Tuning a helical minibinder against a bacterial DUF2185 protein

The starting design was an 84-residue minibinder that laid its second helix across strands and loops of a bacterial DUF2185 domain-containing protein. All structures and effects on binding here came from computation, not experiment.

Target sequence: MKQPNSDWFSPLDPAVITTEAVAQRRQPVTRIVHEDGHGGWQFYDDIEPLRGPVVLPKPDMLALDPSLALVTDLPVGWEATRETVSDPWVRSELP

Starting binder: PSLEEEIEAELREVLREIEEHAKENLAEIGENIRILRENPPDSPEAKEALKQVIFHAHAILPYTTVMLKTYARRVAARRRAAAQ

Predicted complex (target, then binder):
């Protein structure tokens, strides 16, 4: 088990939150948030704060953006950002 | 419009969206339960329907949680800005 406390791999928590634009492939993911609790995995574009979130199965989210596999070990209480899809993820603690 | 009127209007909209999302998920659950009843348990239709029931049951809580947390953060930010 790569991350014993990572809930990405939990079989009992199949869902993540994203935006409609990301889900429809209109915008790339540029910000990942991992919070404690339900809906803790959140995937944002850089256009607008979340309005009307979209719930996806974790495998569907990875299929939209395979680079997310690089950050499935992001600890609870952290975020990862990138300026563009070609930039590396930069991790920081949530405020 | 006053700050408090805007905050309350936003809450009403958030609650309406949460309710609608929950209704949509419950409808998907009900439809897939009917598929489970109408098909042999080993059929591809029944296997897919079970996955859908499980997913839609799980989806209600993360949506609701994120909507309410996001609202609370927006309210706190608005009040901080108004106090400055």
């Amino acid at each position: 088990m790569k991350q014993p406390n990572s809930d990405w791999f939990s079989p009992l928590d199949p869902a993540v939150i994203t935006t409609e634009a990301v889900a429809q492939r209109r915008q790339p993911v540029t910000r990942i948030v991992h919070e404690d609790g339900h809906g803790g995995w959140q995937f944002y574009d850089d256009i607008e704060p979340l309005r009307g979130p979209v719930v996806l199965p974790k495998p569907d989210m990875l299929a939209l953006d395979p680079s997310l596999a690089l950050v499935t070990d992001l600890p609870v209480g952290w975020e990862a950002t990138r300026e563009t899809v070609s930039d590396p993820w930069v991790r920081s603690e949530l405020p | 419009p006053s700050l408090e009127e805007e905050i309350e209007a936003e809450l009403r909209e958030v609650l309406r969206e949460i309710e609608e999302h929950a209704k949509e998920n419950l409808a998907e659950i009900g439809e897939n339960i009917r598929i489970l009843r109408e098909n042999p348990p080993d059929s591809p239709e029944a296997k897919e329907a079970l996955k859908q029931v499980i997913f839609h049951a799980h989806a209600i809580l993360p949506y609701t949680t994120v909507m309410l947390k996001t609202y609370a953060r927006r309210v706190a930010a608005r009040r901080r800005a108004a106090a400055q």

The binder's Phe55, Ala59, Tyr63 and Met67 covered the target's stretch from Pro53 to Pro57. Binder His58 met target Pro14, binder Leu61 and Thr65 met target His38, and binder Val66 sat against target Ile17, Gly39 and Gln42. Further along, binder Lys69 and Arg73 reached target Asp36 and Glu35. Each mutant was built on the best design so far, the template. Below, target residues are labelled as such, and all others are the binder's.

The first mutant was p.Pro62Tyr + p.Val66Glu. Pro62 had only grazed target Ala15, Ile17, His38 and Gly39, next to Val66's patch. Relative to the template, the pair seemed to favor complex formation in the model, and it became the new template. Tyr62 filled in against those residues and target Val55, and hydrogen-bonded to target Asp13. Glu66 touched target Ile17 and Pro53, while Lys69 and Arg73 lost their polar links. Replacing a mid-helix proline plausibly helped, but neither mutation was isolated.

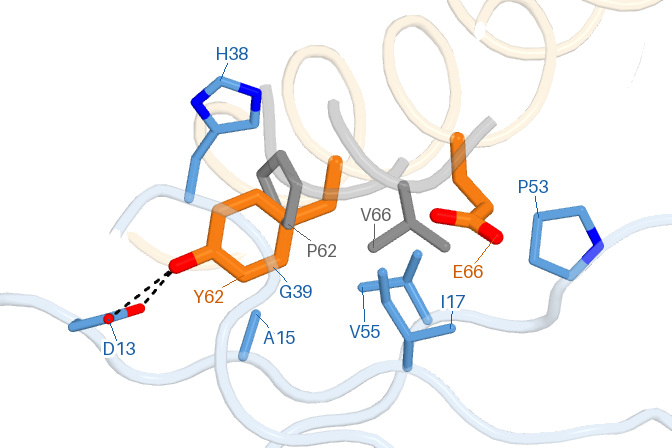
p.Pro62Tyr + p.Val66Glu near target Asp13, Ile17 and His38, with old side chains gray, new ones orange and target residues blue. Dashes in these pictures mark polar contacts in a single prediction; the text counts only contacts that most of the models share.

Next came p.Ala59Leu + p.Tyr62Arg + p.Met67Glu. Ala59 had touched target Val55, Met67 target Pro53, and Tyr62 the patch around target Ile17. For this variant, the interface was predicted to bind far worse. No reliable placement emerged. Putting charges on largely nonpolar surface, or crowding position 59, could have been responsible.

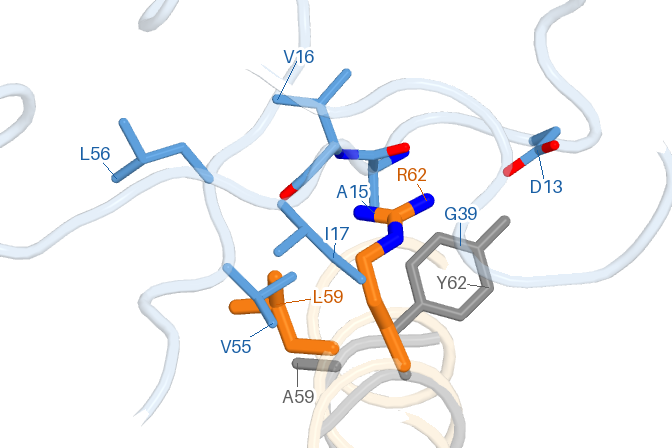
p.Tyr62Arg and p.Ala59Leu laid onto the template's pose, near target Ala15, Ile17 and Val55.

The mutation p.His58Met replaced a ring that lay against target Asp13 and Pro14 and hydrogen-bonded to the backbone of target Leu12. Once it was in the sequence, predicted affinity was far lower. Met58 kept only the contact with target Pro14, probably because methionine cannot donate the hydrogen bond that histidine had supplied.

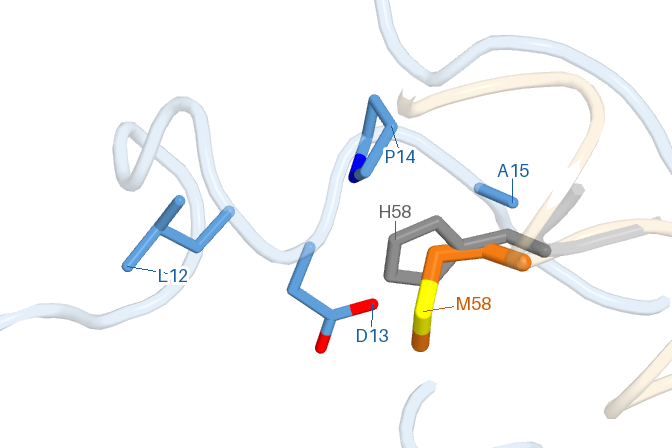
p.His58Met beside target Leu12, Asp13, Pro14 and Ala15.

With p.Tyr63Asn, the residue replaced had rested on target Pro53. Think of this one as a large downgrade to predicted binding. The complex could no longer be modelled with confidence. Aromatic rings stack well on proline, and a short polar amide was presumably a poor substitute.

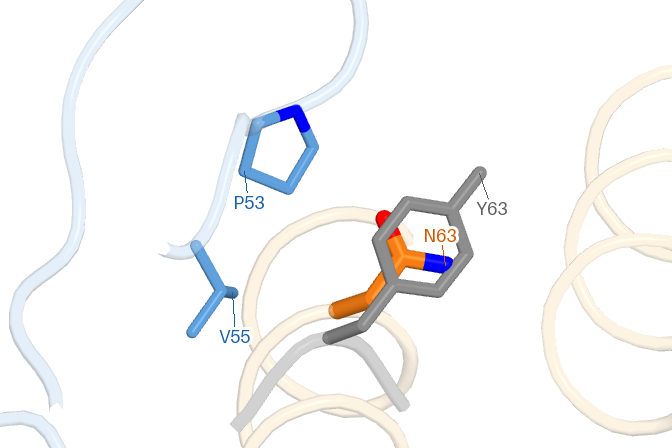
p.Tyr63Asn near target Pro53 and Val55.

The mutation p.Leu61Arg changed a side chain that leaned on target His38. Relative to the template, it seemed to disfavor the modelled complex. Arg61 hardly reached the histidine, suggesting that a flexible, charged chain covered that ring less well than leucine.

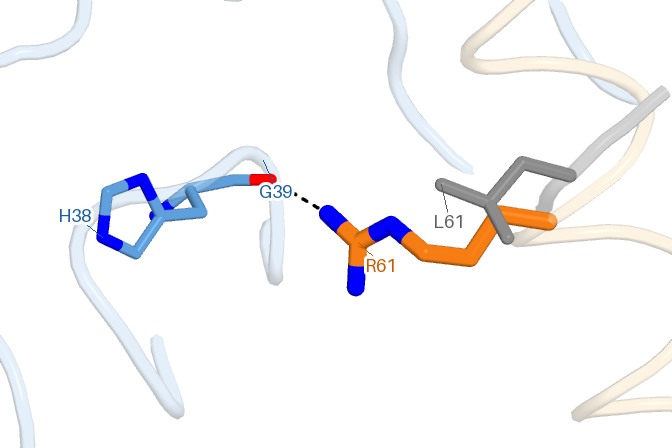
p.Leu61Arg near target His38 and Gly39.

Then p.Tyr62Leu removed the tyrosine that spanned target Ala15, Ile17, His38, Gly39 and Val55 and bonded to target Asp13. For this variant, the interface was predicted to bind better, and it became the template. Leu62 kept target Ala15, Ile17, Gly39 and Val55, while His58 took over from Leu61 against target His38. The hydrogen bond was evidently dispensable, and a compact hydrophobe may simply have fitted better.

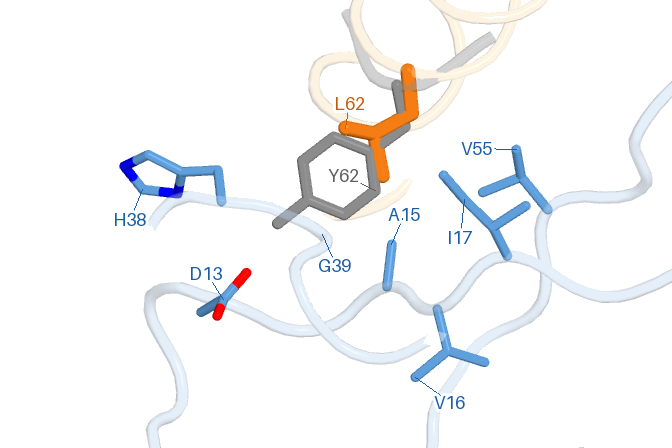
p.Tyr62Leu among target Asp13, Ala15, Ile17, Gly39 and Val55.

In p.Leu62Ile + p.Met67Asn, that leucine changed along with the methionine on target Pro53. Once both were in, affinity was expected to be lower. Ile62 traded target Ala15 for target His38, and Asn67 only brushed target Gly52 and Pro53. A new salt bridge from Glu17 to target Arg51 did not compensate. Either the altered branching or the lost nonpolar cover could explain the drop.

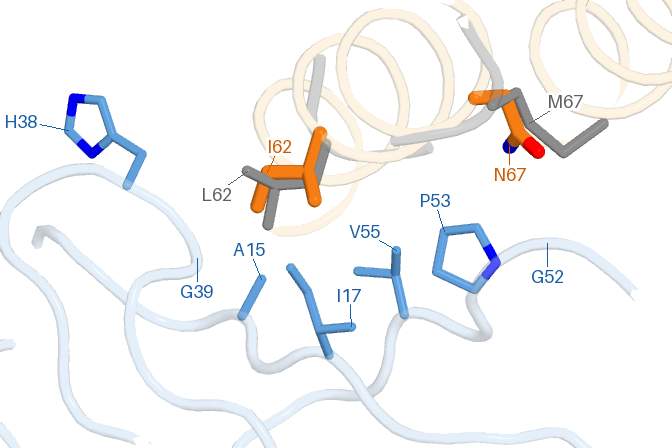
p.Leu62Ile + p.Met67Asn near target Ala15, Ile17, His38 and Pro53.

The mutant p.Phe55Ile + p.Glu66Asp altered Phe55, which spread over target Ala15, Val55, Leu56 and Pro57, and Glu66, which touched target Pro53. The pair amounted to a large downgrade in computed binding. No dependable pose was found. Both side chains got smaller, and both replacements suit a helix less well, so the blame could not be divided.

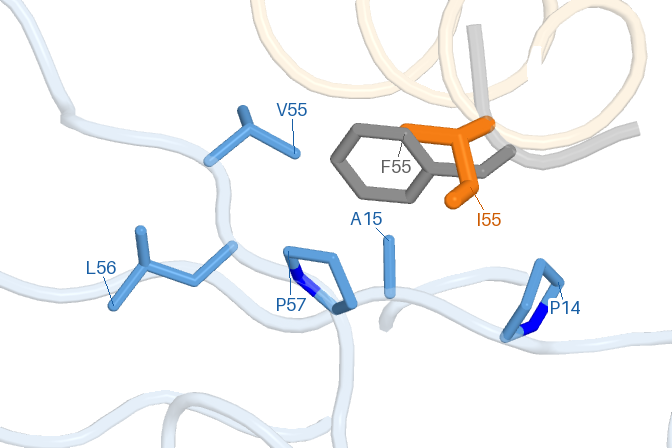
p.Phe55Ile near target Pro14, Ala15, Val55, Leu56 and Pro57.

The mutation p.Val75Ala shortened a residue with no lasting target contact. Relative to the template, it seemed to leave predicted complex formation about the same, and it was not kept. Ala75 made no steady contact either, as expected for a position outside the interface.

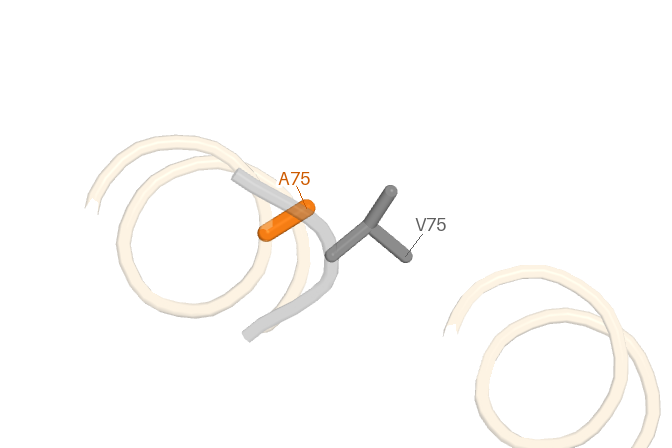
p.Val75Ala, with no target residue close enough to draw.

Next was p.Lys47Glu + p.Ile54Val + p.Glu66Phe. Lys47 had no steady partner, Ile54 touched target Pro14, and Glu66 touched target Pro53. For this variant, the modelled interface bound better, and all three mutations entered the template. Glu47 stayed clear of the target, Val54 added target Leu12, and Phe66 reached target Ile17, Gln42, Leu50 and Pro53. His58 moved its backbone hydrogen bond to target Ala15. Removing a charge from a mostly nonpolar patch was a plausible cause, though not tested alone.

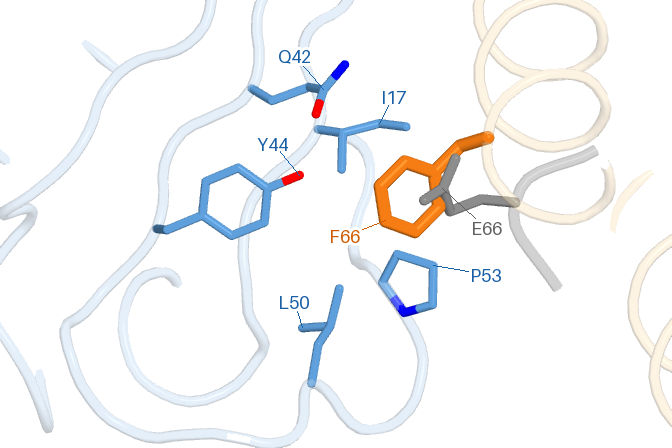
p.Glu66Phe among target Ile17, Gln42, Tyr44, Leu50 and Pro53.

In p.Pro44Glu + p.Val54Ile, Pro44 had made no lasting contact, while Val54 sat against target Leu12 and Pro14. Once these were in, predicted affinity was essentially unchanged, and the template stood. Ile54 held the same partners and Glu44 found none, so position 54 apparently accepted either branched hydrophobe.

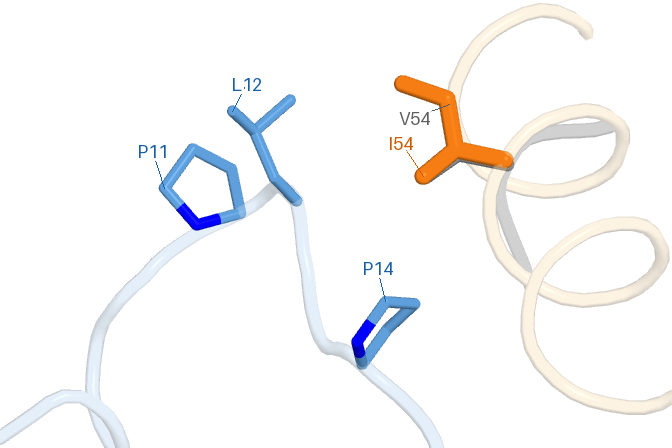
p.Val54Ile near target Pro11, Leu12 and Pro14.

The mutant p.Phe55Ile + p.Lys69Gln replaced the ring covering target Pro14, Ala15 and Val55 through Pro57, along with a lysine now salt-bridged to target Glu35. Think of it as a major downgrade to expected binding. Ile55 kept only the two prolines, and Gln69 merely skimmed target Gly39. Lost coverage and lost charge pairing may both have contributed.

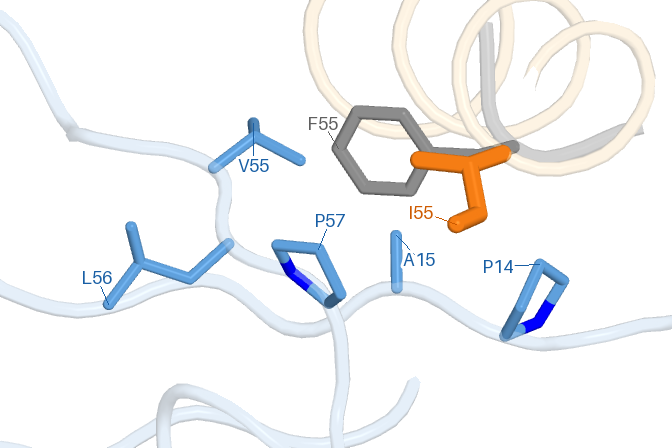
p.Phe55Ile against target Pro14, Ala15, Val55, Leu56 and Pro57.

With p.Ala59Val + p.Leu62Asp, the old residues had touched target Val55 and target Ala15, Val16, Ile17 and Gly39, respectively. Relative to the template, the pair seemed to strongly disfavor the predicted complex. Val59 still met target Val55. Asp62 shifted toward target His38 and hydrogen-bonded to the backbone of target Gly39, but sat close to the like-charged target Asp13, and Val54 lost its contacts. Repulsion and lost hydrophobic packing were the likely causes, although Val59 may have played a part.

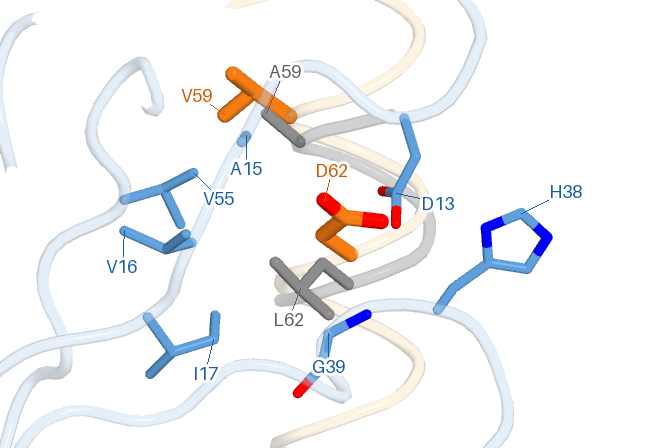
p.Leu62Asp + p.Ala59Val near target Asp13, Ile17, Gly39 and Val55.

The mutation p.Phe66Val took out the ring lying against target Ile17, Gln42, Leu50 and Pro53. For this variant, the interface was computed to bind better, and it became the template. Val66, the starting residue, returned to target Ile17, Gly39 and Gln42, while Leu62 gave up target Gly39. The contacts did not clearly explain the gain, though a smaller side chain may have seated more comfortably.

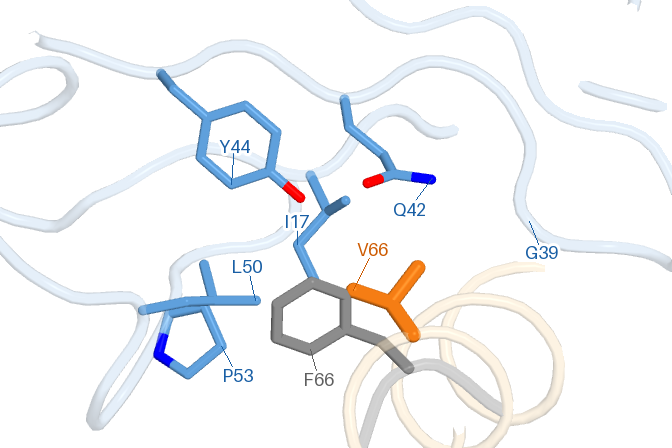
p.Phe66Val near target Ile17, Gly39, Gln42, Leu50 and Pro53.

Then p.Phe55Arg changed the phenylalanine spanning target Pro14, Ala15 and Val55 through Pro57. Once it was in the sequence, modelled affinity was lower. Arg55 retained only target Pro57. As with isoleucine, the broad nonpolar patch appeared to miss the flat ring.

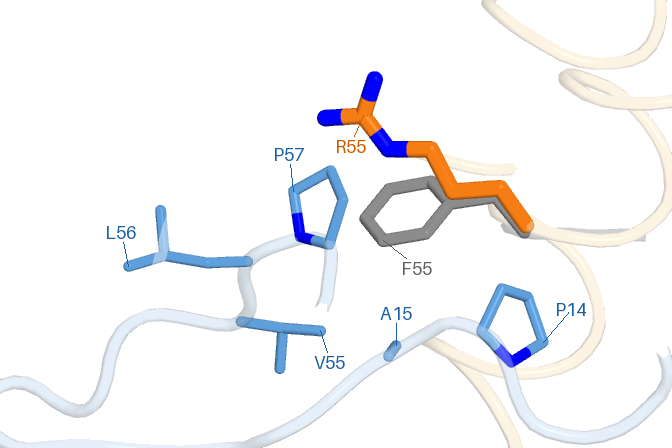
p.Phe55Arg near target Pro14, Ala15, Val55, Leu56 and Pro57.

The mutation p.Lys69His replaced a lysine that paired with target Glu35 and hydrogen-bonded to the backbone of target Asp36. It came out as a downgrade to predicted binding. His69 only grazed target Glu35 and Gly37, and new contacts from Leu62 and Thr65 to target Gly39 did not make up for it. Histidine, shorter and mostly neutral, probably lacked the necessary reach and charge.

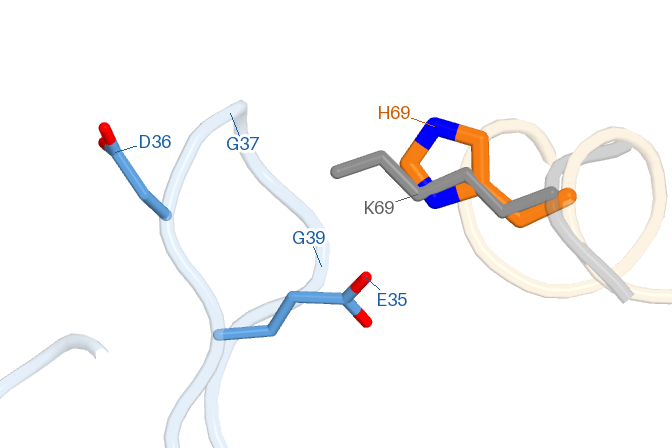
p.Lys69His near target Glu35, Asp36, Gly37 and Gly39.

The best design overall was therefore the template left by p.Phe66Val. It differed from the start by p.Lys47Glu + p.Ile54Val + p.Pro62Leu, had a confidently modelled interface, and was predicted to bind far better.

Final binder: PSLEEEIEAELREVLREIEEHAKENLAEIGENIRILRENPPDSPEAEEALKQVVFHAHAILLYTTVMLKTYARRVAARRRAAAQ

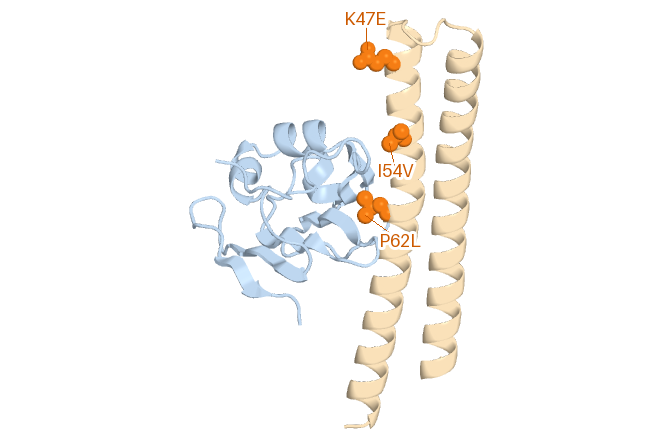
The whole final complex, with the target pale blue, the binder pale orange and side chains that differ from the start as orange spheres.

For this target, the predictions favored a helix with a mostly nonpolar face and a few well-placed polar groups. That meant aromatic rings at 55 and 63 over the target's Pro53 to Pro57 stretch, leucine at 62 against target Ala15 to Ile17, and valine rather than phenylalanine at 66. Leucine suited 61 beside target His38, and either valine or isoleucine served at 54. His58 supplied a hydrogen bond to the target backbone, and Lys69, joined by Arg73, paired with target Glu35. Ala59 and Met67 were changed only in combinations, so the case for keeping them was weaker. The predictions argued against shrinking the aromatics, putting charges at 55, 61 or 62, and removing the polar anchors at 58 and 69.